The target is a protein from an Acidimicrobiia bacterium that contains an endonuclease/exonuclease/phosphatase domain. Its site is a patch of loops rich in tryptophan, proline, leucine and arginine.

Target sequence: MERLRVMTANLWADRVDAAGFAERVSHFDPDVVCTQELGGVAADRLAELYRFGEMNPATDFRGMGIALNRPAKVTTLELPHKGGLIALLDPTDWPMLSEPLEIVNLHFAAPAPRGVVRANIARRAQWKGFTDYLATAPEHPRLVVGDMNSTPVWLLYHRLTGRFEDAHRAVAKRFGRFPRRTWGPTPHWPRLLRIDHVFTDGVAVSDLWVVPIPGSDHSGIIFDVAD

The starting binder, a helical protein of 87 residues: GILKEFIELILEAKDDEASEFVALSIVSDPEFLKIFRKHGDPNAPEPTKEELEYMKKFLERKANDKNVSEEEKKIYRKLIKFIESKL

Predicted structure:
Amino acid sequence: MERLRVMTANLWADRVDAAGFAERVSHFDPDVVCTQELGGVAADRLAELYRFGEMNPATDFRGMGIALNRPAKVTTLELPHKGGLIALLDPTDWPMLSEPLEIVNLHFAAPAPRGVVRANIARRAQWKGFTDYLATAPEHPRLVVGDMNSTPVWLLYHRLTGRFEDAHRAVAKRFGRFPRRTWGPTPHWPRLLRIDHVFTDGVAVSDLWVVPIPGSDHSGIIFDVAD
Amino acid sequence: GILKEFIELILEAKDDEASEFVALSIVSDPEFLKIFRKHGDPNAPEPTKEELEYMKKFLERKANDKNVSEEEKKIYRKLIKFIESKL
């Protein structure tokens, strides 16, 4: 049975080593790559590797993308501040799936140091927009991935775990360990905070890796969807 | 380097939640974050005495803050001792 492998990574815009990132992607060979802070050079590299998807690169924090190796409908999730992307994977093109699977790529506003009041307003507005979407969305199994800019001690994380399972935590617990941190102040040092996440509803994750992304202050998360 | 070892001490803490609160407090301070970023290249020089003194004062404030848990204070005290060994 074919596996479904997904990657999520914040690339830190034009600071990523785009060639190193592309090599990392090729090494793990994910079927889906969700990006936040996607820059133009990294987008060009992904377009060399993936025929399908939606890539909205930017020169700042707003770049987003979903790259896929099979066809999928990709739509914009309209949110205040920064929108997301949604891919709907149908078993017609994704034969490892028994039913449609929705993948949501999100990038929540940072809580600091960008001005606490404005950041909190943006984060609350994004959360409301997402919950409004969920209230009317079809009942598919769902992956919610990306840079949530929230550690497990933040209110937003708890709101997300009130609706979804934290797959990183679930896999780590299965193997008797703590989930690895995903962000640090520089690309070269150990990561300090866990702010990139994989959340699930109606679908499970069998394996998960936290991997460095050359030139980014985030690690990527790569995971296999369980049958 | 000094800052890499500093970070490793935070991550070695047995209380993972306390470790995460300490890390969050440190990177939420703009001046502390500037120090990390300035010295984050493997080939960058070590922090200056003034920068180490800033870090120590920050950690002392946290170690004496009544709203900080005892588990977090243990980490702050360990970090203070580490910084003192480098001054």

Every structure and binding outcome here is computed, and none is measured. Each variant is built on the working design, the best so far, and compared with it. Residues numbered above 100 are the target's; the rest are the binder's unless stated.

## Positions 7 and 27

Do phenylalanine in place of Ile7 and tryptophan in place of Val27 leave the target bound more firmly? No, far less firmly, the prediction says. Ile7 rests against Trp189, Pro190 and Leu192, and Val27 against Trp183 and Leu193. Larger rings may not fit, but the variant cannot be placed reliably enough to tell.

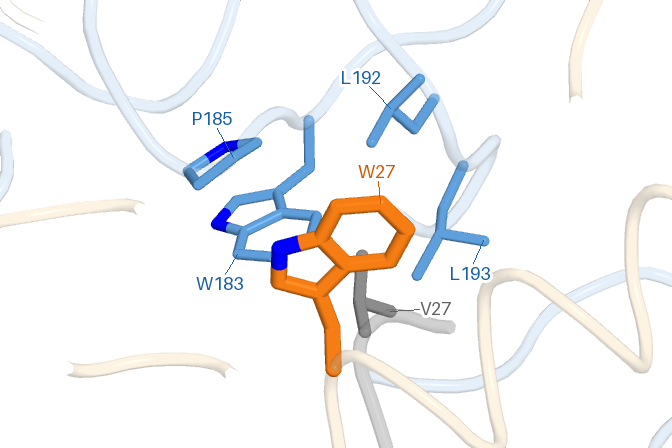
Tryptophan (orange) in place of Val27 (gray), with target Trp183, Pro185, Leu192 and Leu193 in blue. The close-ups each come from a single predicted structure, whose polar contacts are dashed; the text counts only contacts that most of the models share.

## Positions 7, 16 and 36

Is the interaction likely to be reinforced by alanine in place of Ile7, tyrosine in place of Asp16 and leucine in place of Phe36? Yes, that is the prediction, and all three are kept. Leu36 preserves the packing against Pro185 and Trp189 and adds a backbone hydrogen bond to Trp189, while Arg37 reaches Thr186. These gains may outweigh losing Asp16's salt bridge to Arg181 and the Leu192 contacts of Ile7 and Ile10, though no single substitution can be credited.

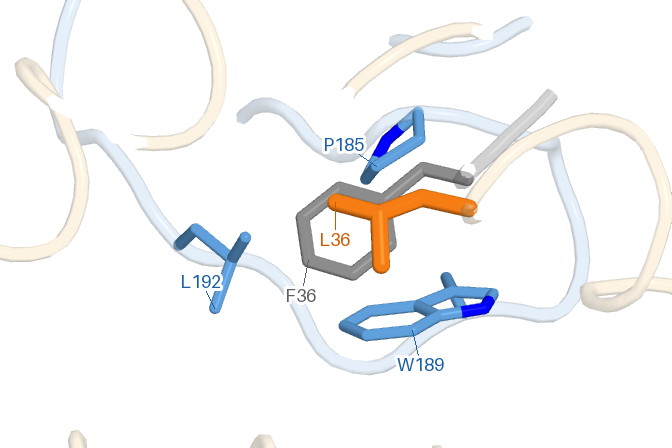
Leucine in place of Phe36, with target Pro185 and Trp189.

## Position 20

With aspartate in place of Glu20, is the target bound less or more avidly? About equally, as modelled, so Glu20 stays. The shorter acid trades contact with Pro152 for Val153 and a hydrogen bond to Thr151, and Tyr16 meets Arg181. The exchange appears roughly even.

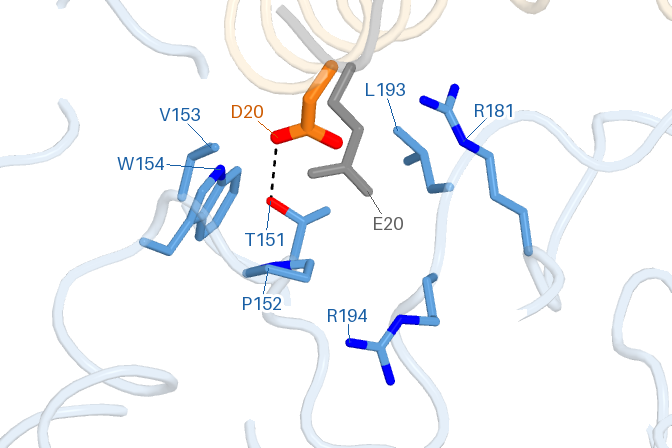
Aspartate in place of Glu20, with target Thr151, Pro152 and Val153.

## Positions 3 and 24

Does binding survive tryptophan in place of Leu3 and phenylalanine in place of Leu24? Yes, it is predicted to improve, and both join the working design. Trp3 still lies against Trp189, Phe24 adds Pro111 to its neighbours Trp154 and Leu193, and Glu17 gains Val153. Broader aromatic faces plausibly suit these ring-rich patches, though either substitution could be responsible.

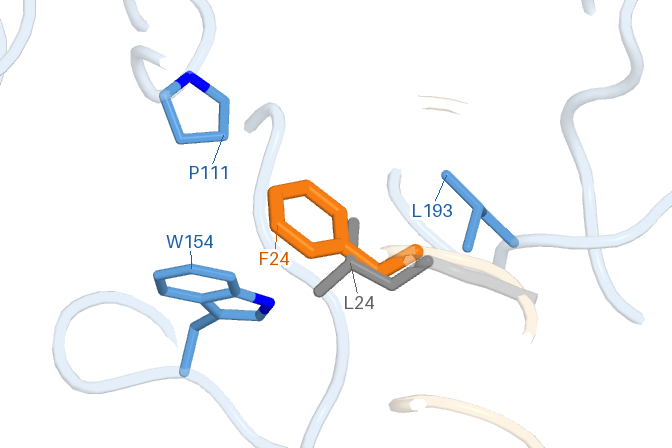
Phenylalanine in place of Leu24, with target Pro111, Trp154 and Leu193.

## Position 37

Would you expect a firmer hold with glutamate in place of Arg37? The computed hold is weaker, so arginine stays. Arg37 forms a salt bridge with Asp217, donates a hydrogen bond to Pro185's backbone and packs against Pro185 and Thr186. Glutamate keeps only the Pro185 packing, and its negative charge is probably unwelcome near Asp217.

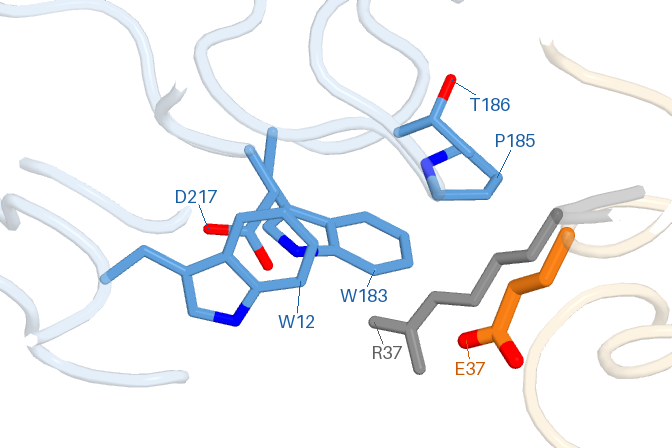
Glutamate in place of Arg37, with target Pro185, Thr186 and Asp217.

## Position 20 again

In the present working design, is aspartate in place of Glu20 likely to reinforce the interaction? Yes, by prediction it does, and it is carried forward. Here both acids hydrogen-bond to Thr151 and touch Val153, but aspartate gives up a salt bridge to Arg181, so the local contacts do not explain the gain. Leu36's backbone hydrogen bond to Trp189, which had lapsed, returns and may contribute. A substitution's value can depend on its background.

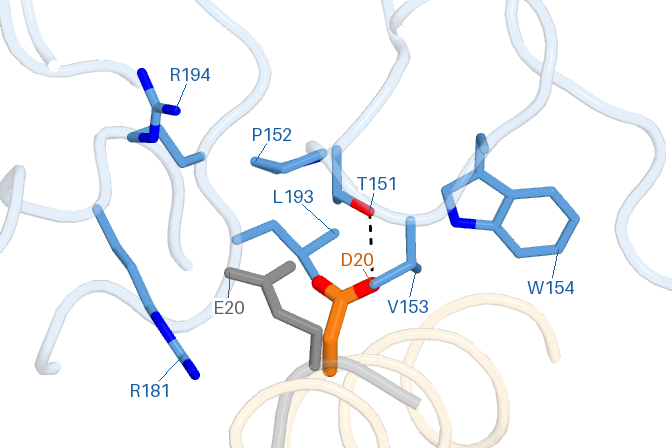
Aspartate in place of Glu20, with target Thr151, Val153 and Arg181.

## Positions 3 and 36

Does a variant with valine in place of both Trp3 and Leu36 bind less or more avidly? Far less avidly in the model, and it is set aside. Both valines still touch Trp189, and Val36 keeps Pro185, but the backbone hydrogen bond to Trp189 disappears. Short, branched valine offers less surface and suits helices poorly, which could matter at either position.

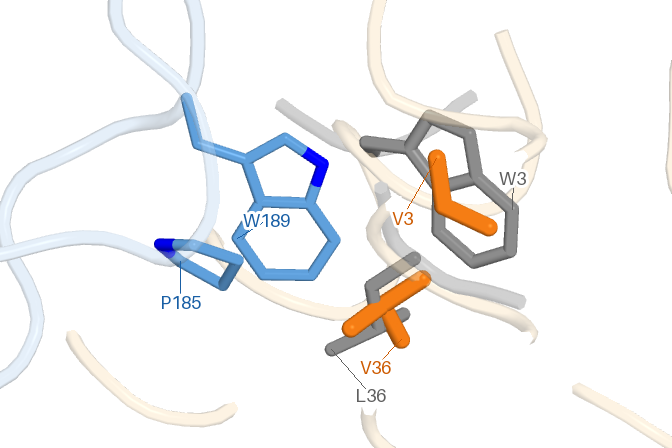
Valine in place of Leu36 and Trp3, with target Pro185 and Trp189.

## Positions 20 and 33

Does binding stay intact with glycine in place of Asp20 and asparagine in place of Leu33? No, it is predicted to weaken greatly, and neither is kept. Lacking a side chain, glycine loses the Thr151 hydrogen bond and the Val153 contact. Polar Asn33 leaves Pro185 and only grazes Trp183. Either loss could be costly.

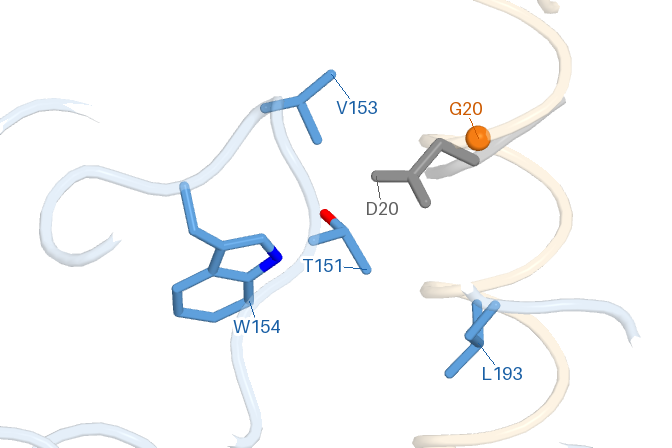
Glycine in place of Asp20, with target Thr151 and Val153.

## Positions 3 and 21

Is the target held more firmly with arginine in place of Trp3 and lysine in place of Phe21? Yes, the modelled hold is firmer, and both enter the working design. Arg3 keeps Trp189, adds packing against His188 and hydrogen-bonds to that histidine's backbone. Lys21 touches Val153 as phenylalanine does. Their long carbon stems seem able to stand in for rings, although the two effects cannot be separated.

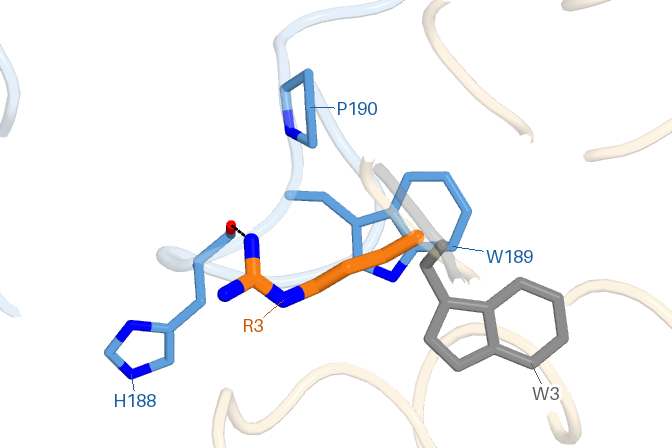
Arginine in place of Trp3, with target His188 and Trp189.

## Positions 37 and 42

Are tyrosine in place of Arg37 and alanine in place of Pro42 likely to reinforce the interaction? No, they are expected to undermine it badly, and both are dropped. Tyr37 touches Pro185 but loses the hydrogen bond there and the Asp217 salt bridge. Ala42 lets go of His188, as does Arg3, so the damage appears to spread along this target loop.

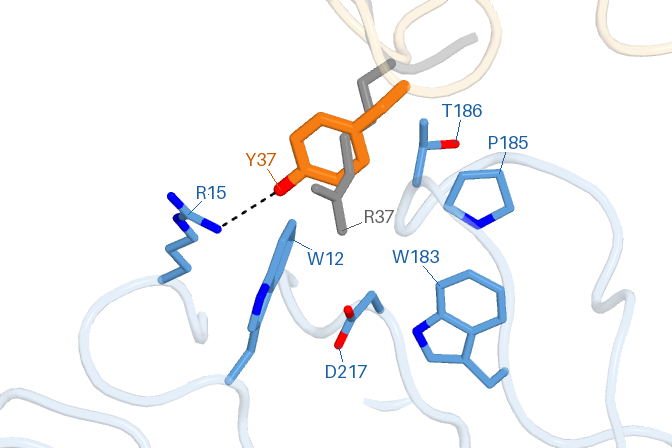
Tyrosine in place of Arg37, with target Pro185, Thr186 and Asp217.

## Positions 11 and 23

Is binding less or more avid with phenylalanine in place of Leu11 and glutamine in place of Ala23? Much less avid, by prediction, so the working design stands. Phe11 adds Leu192 to its Arg181 contact, and Gln23 presses against Leu192 and Leu193, which alanine only brushes. Arg3 loses its His188 packing, but the contacts hardly explain so large a fall; crowding is one possibility.

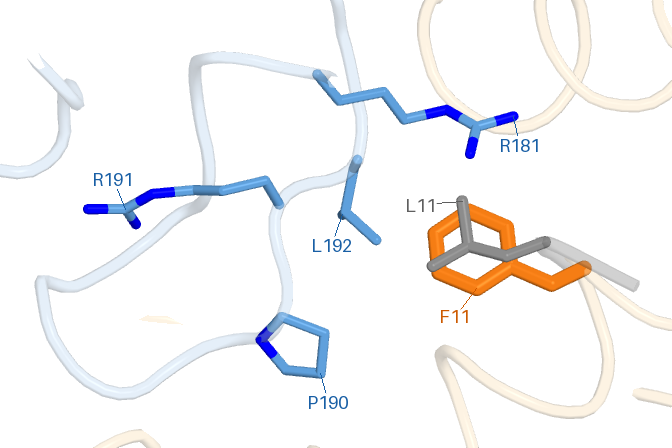
Phenylalanine in place of Leu11, with target Arg181 and Leu192.

## Positions 11 and 16

Does binding come through methionine in place of Leu11 and tryptophan in place of Tyr16 unharmed? No, computed binding weakens, and neither is adopted. Leu11 and Tyr16 both lean on Arg181, with the tyrosine also covering Pro152 and Val153. Their replacements merely skim the target, suggesting a poorer match in shape.

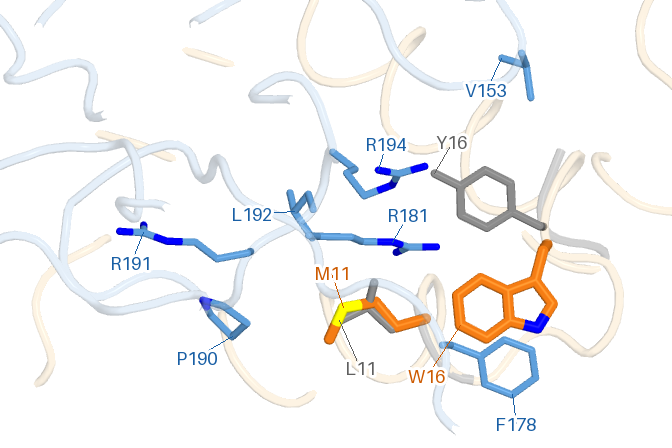
Tryptophan in place of Tyr16 and methionine in place of Leu11, with target Val153, Arg181 and Pro190.

## Position 37 again

Does aspartate in place of Arg37 give a firmer grip? No, the predicted grip is far looser, and arginine remains. Asp37 touches only Thr186, losing both Pro185 and Asp217. As with glutamate and tyrosine, the likely problem is the absence of a long, positively charged hydrogen-bond donor.

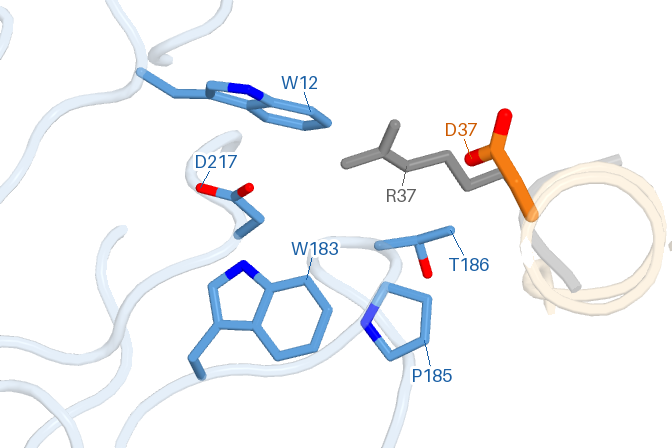
Aspartate in place of Arg37, with target Pro185, Thr186 and Asp217.

## Positions 6 and 11

Might methionine in place of Phe6 and aspartate in place of Leu11 reinforce the interaction? No, the model has it severely undermined, and both are discarded. Met6 retains the Trp189 contact. Asp11 gains a salt bridge to Arg181, but Ser19 loses its hydrogen bond to the same arginine. The new charge pair may not repay that loss and the reduced nonpolar surface.

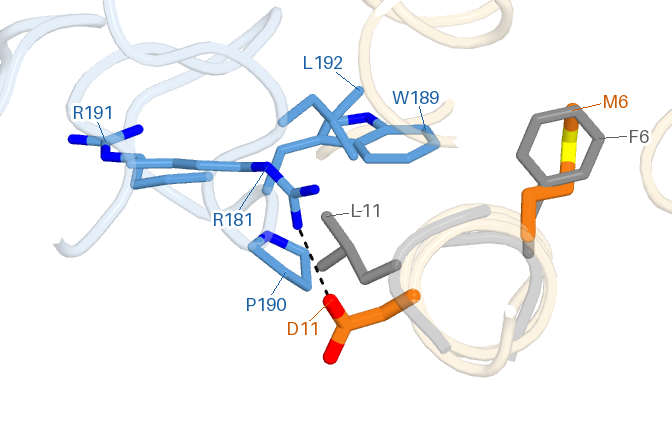
Aspartate in place of Leu11 and methionine in place of Phe6, with target Arg181 and Trp189.

## Positions 19 and 40

Would you say threonine in place of Ser19 and arginine in place of Gly40 make binding less or more avid? Far less avid is the prediction, so neither is retained. Thr19 loses the hydrogen bond to Arg181. Arg40 settles against Thr186, which glycine scarcely reaches, but approaches the target's Arg15, probably causing repulsion. Arg3 also loses His188, and Phe6 loses Trp189.

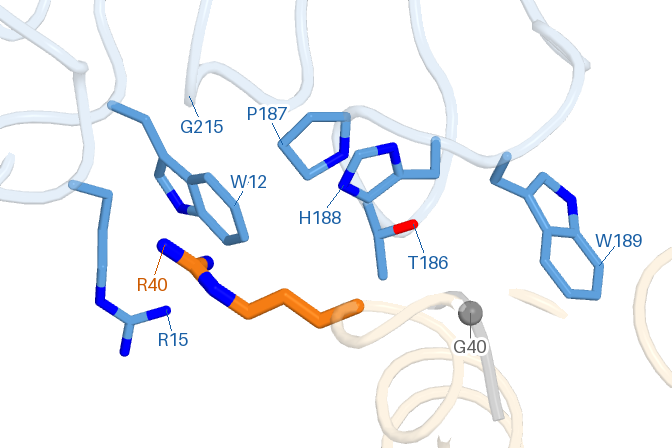
Arginine in place of Gly40, with target Arg15, Thr186 and His188.

## What the target wants

The best design overall is the variant that introduces Arg3 and Lys21, and it is predicted to bind far better than the start. It also carries Ala7, Tyr16, Asp20, Phe24 and Leu36.

Its sequence: GIRKEFAELILEAKDYEASDKVAFSIVSDPEFLKILRKHGDPNAPEPTKEELEYMKKFLERKANDKNVSEEEKKIYRKLIKFIESKL

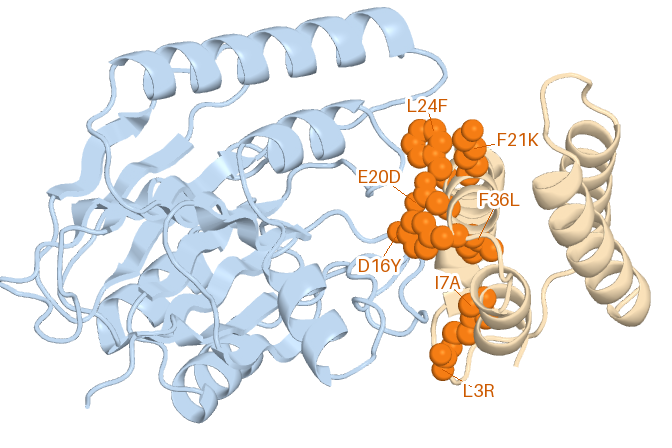
The final complex, with the target pale blue, the binder pale orange and side chains that differ from the start as orange spheres.

Along the target loop from Trp183 to Pro190, the predictions favor nonpolar packing from Phe6, Ala7, Val27, Leu33, Leu36 and Pro42, with arginines at 3 and 37 bonding to the backbone. Arg37, which also pairs with Asp217, has the clearest support. Around Thr151 to Trp154 they favor a short acid at 20, tyrosine at 16 and phenylalanine at 24, while Leu11 and Ser19 hold Arg181.

They disfavor acids at 37. On the less certain evidence of paired substitutions, they also disfavor extra bulk at 7, 23 and 27, valine at 3 and 36, glycine at 20, asparagine at 33, replacing Leu11, and positive charge near the target's Arg15.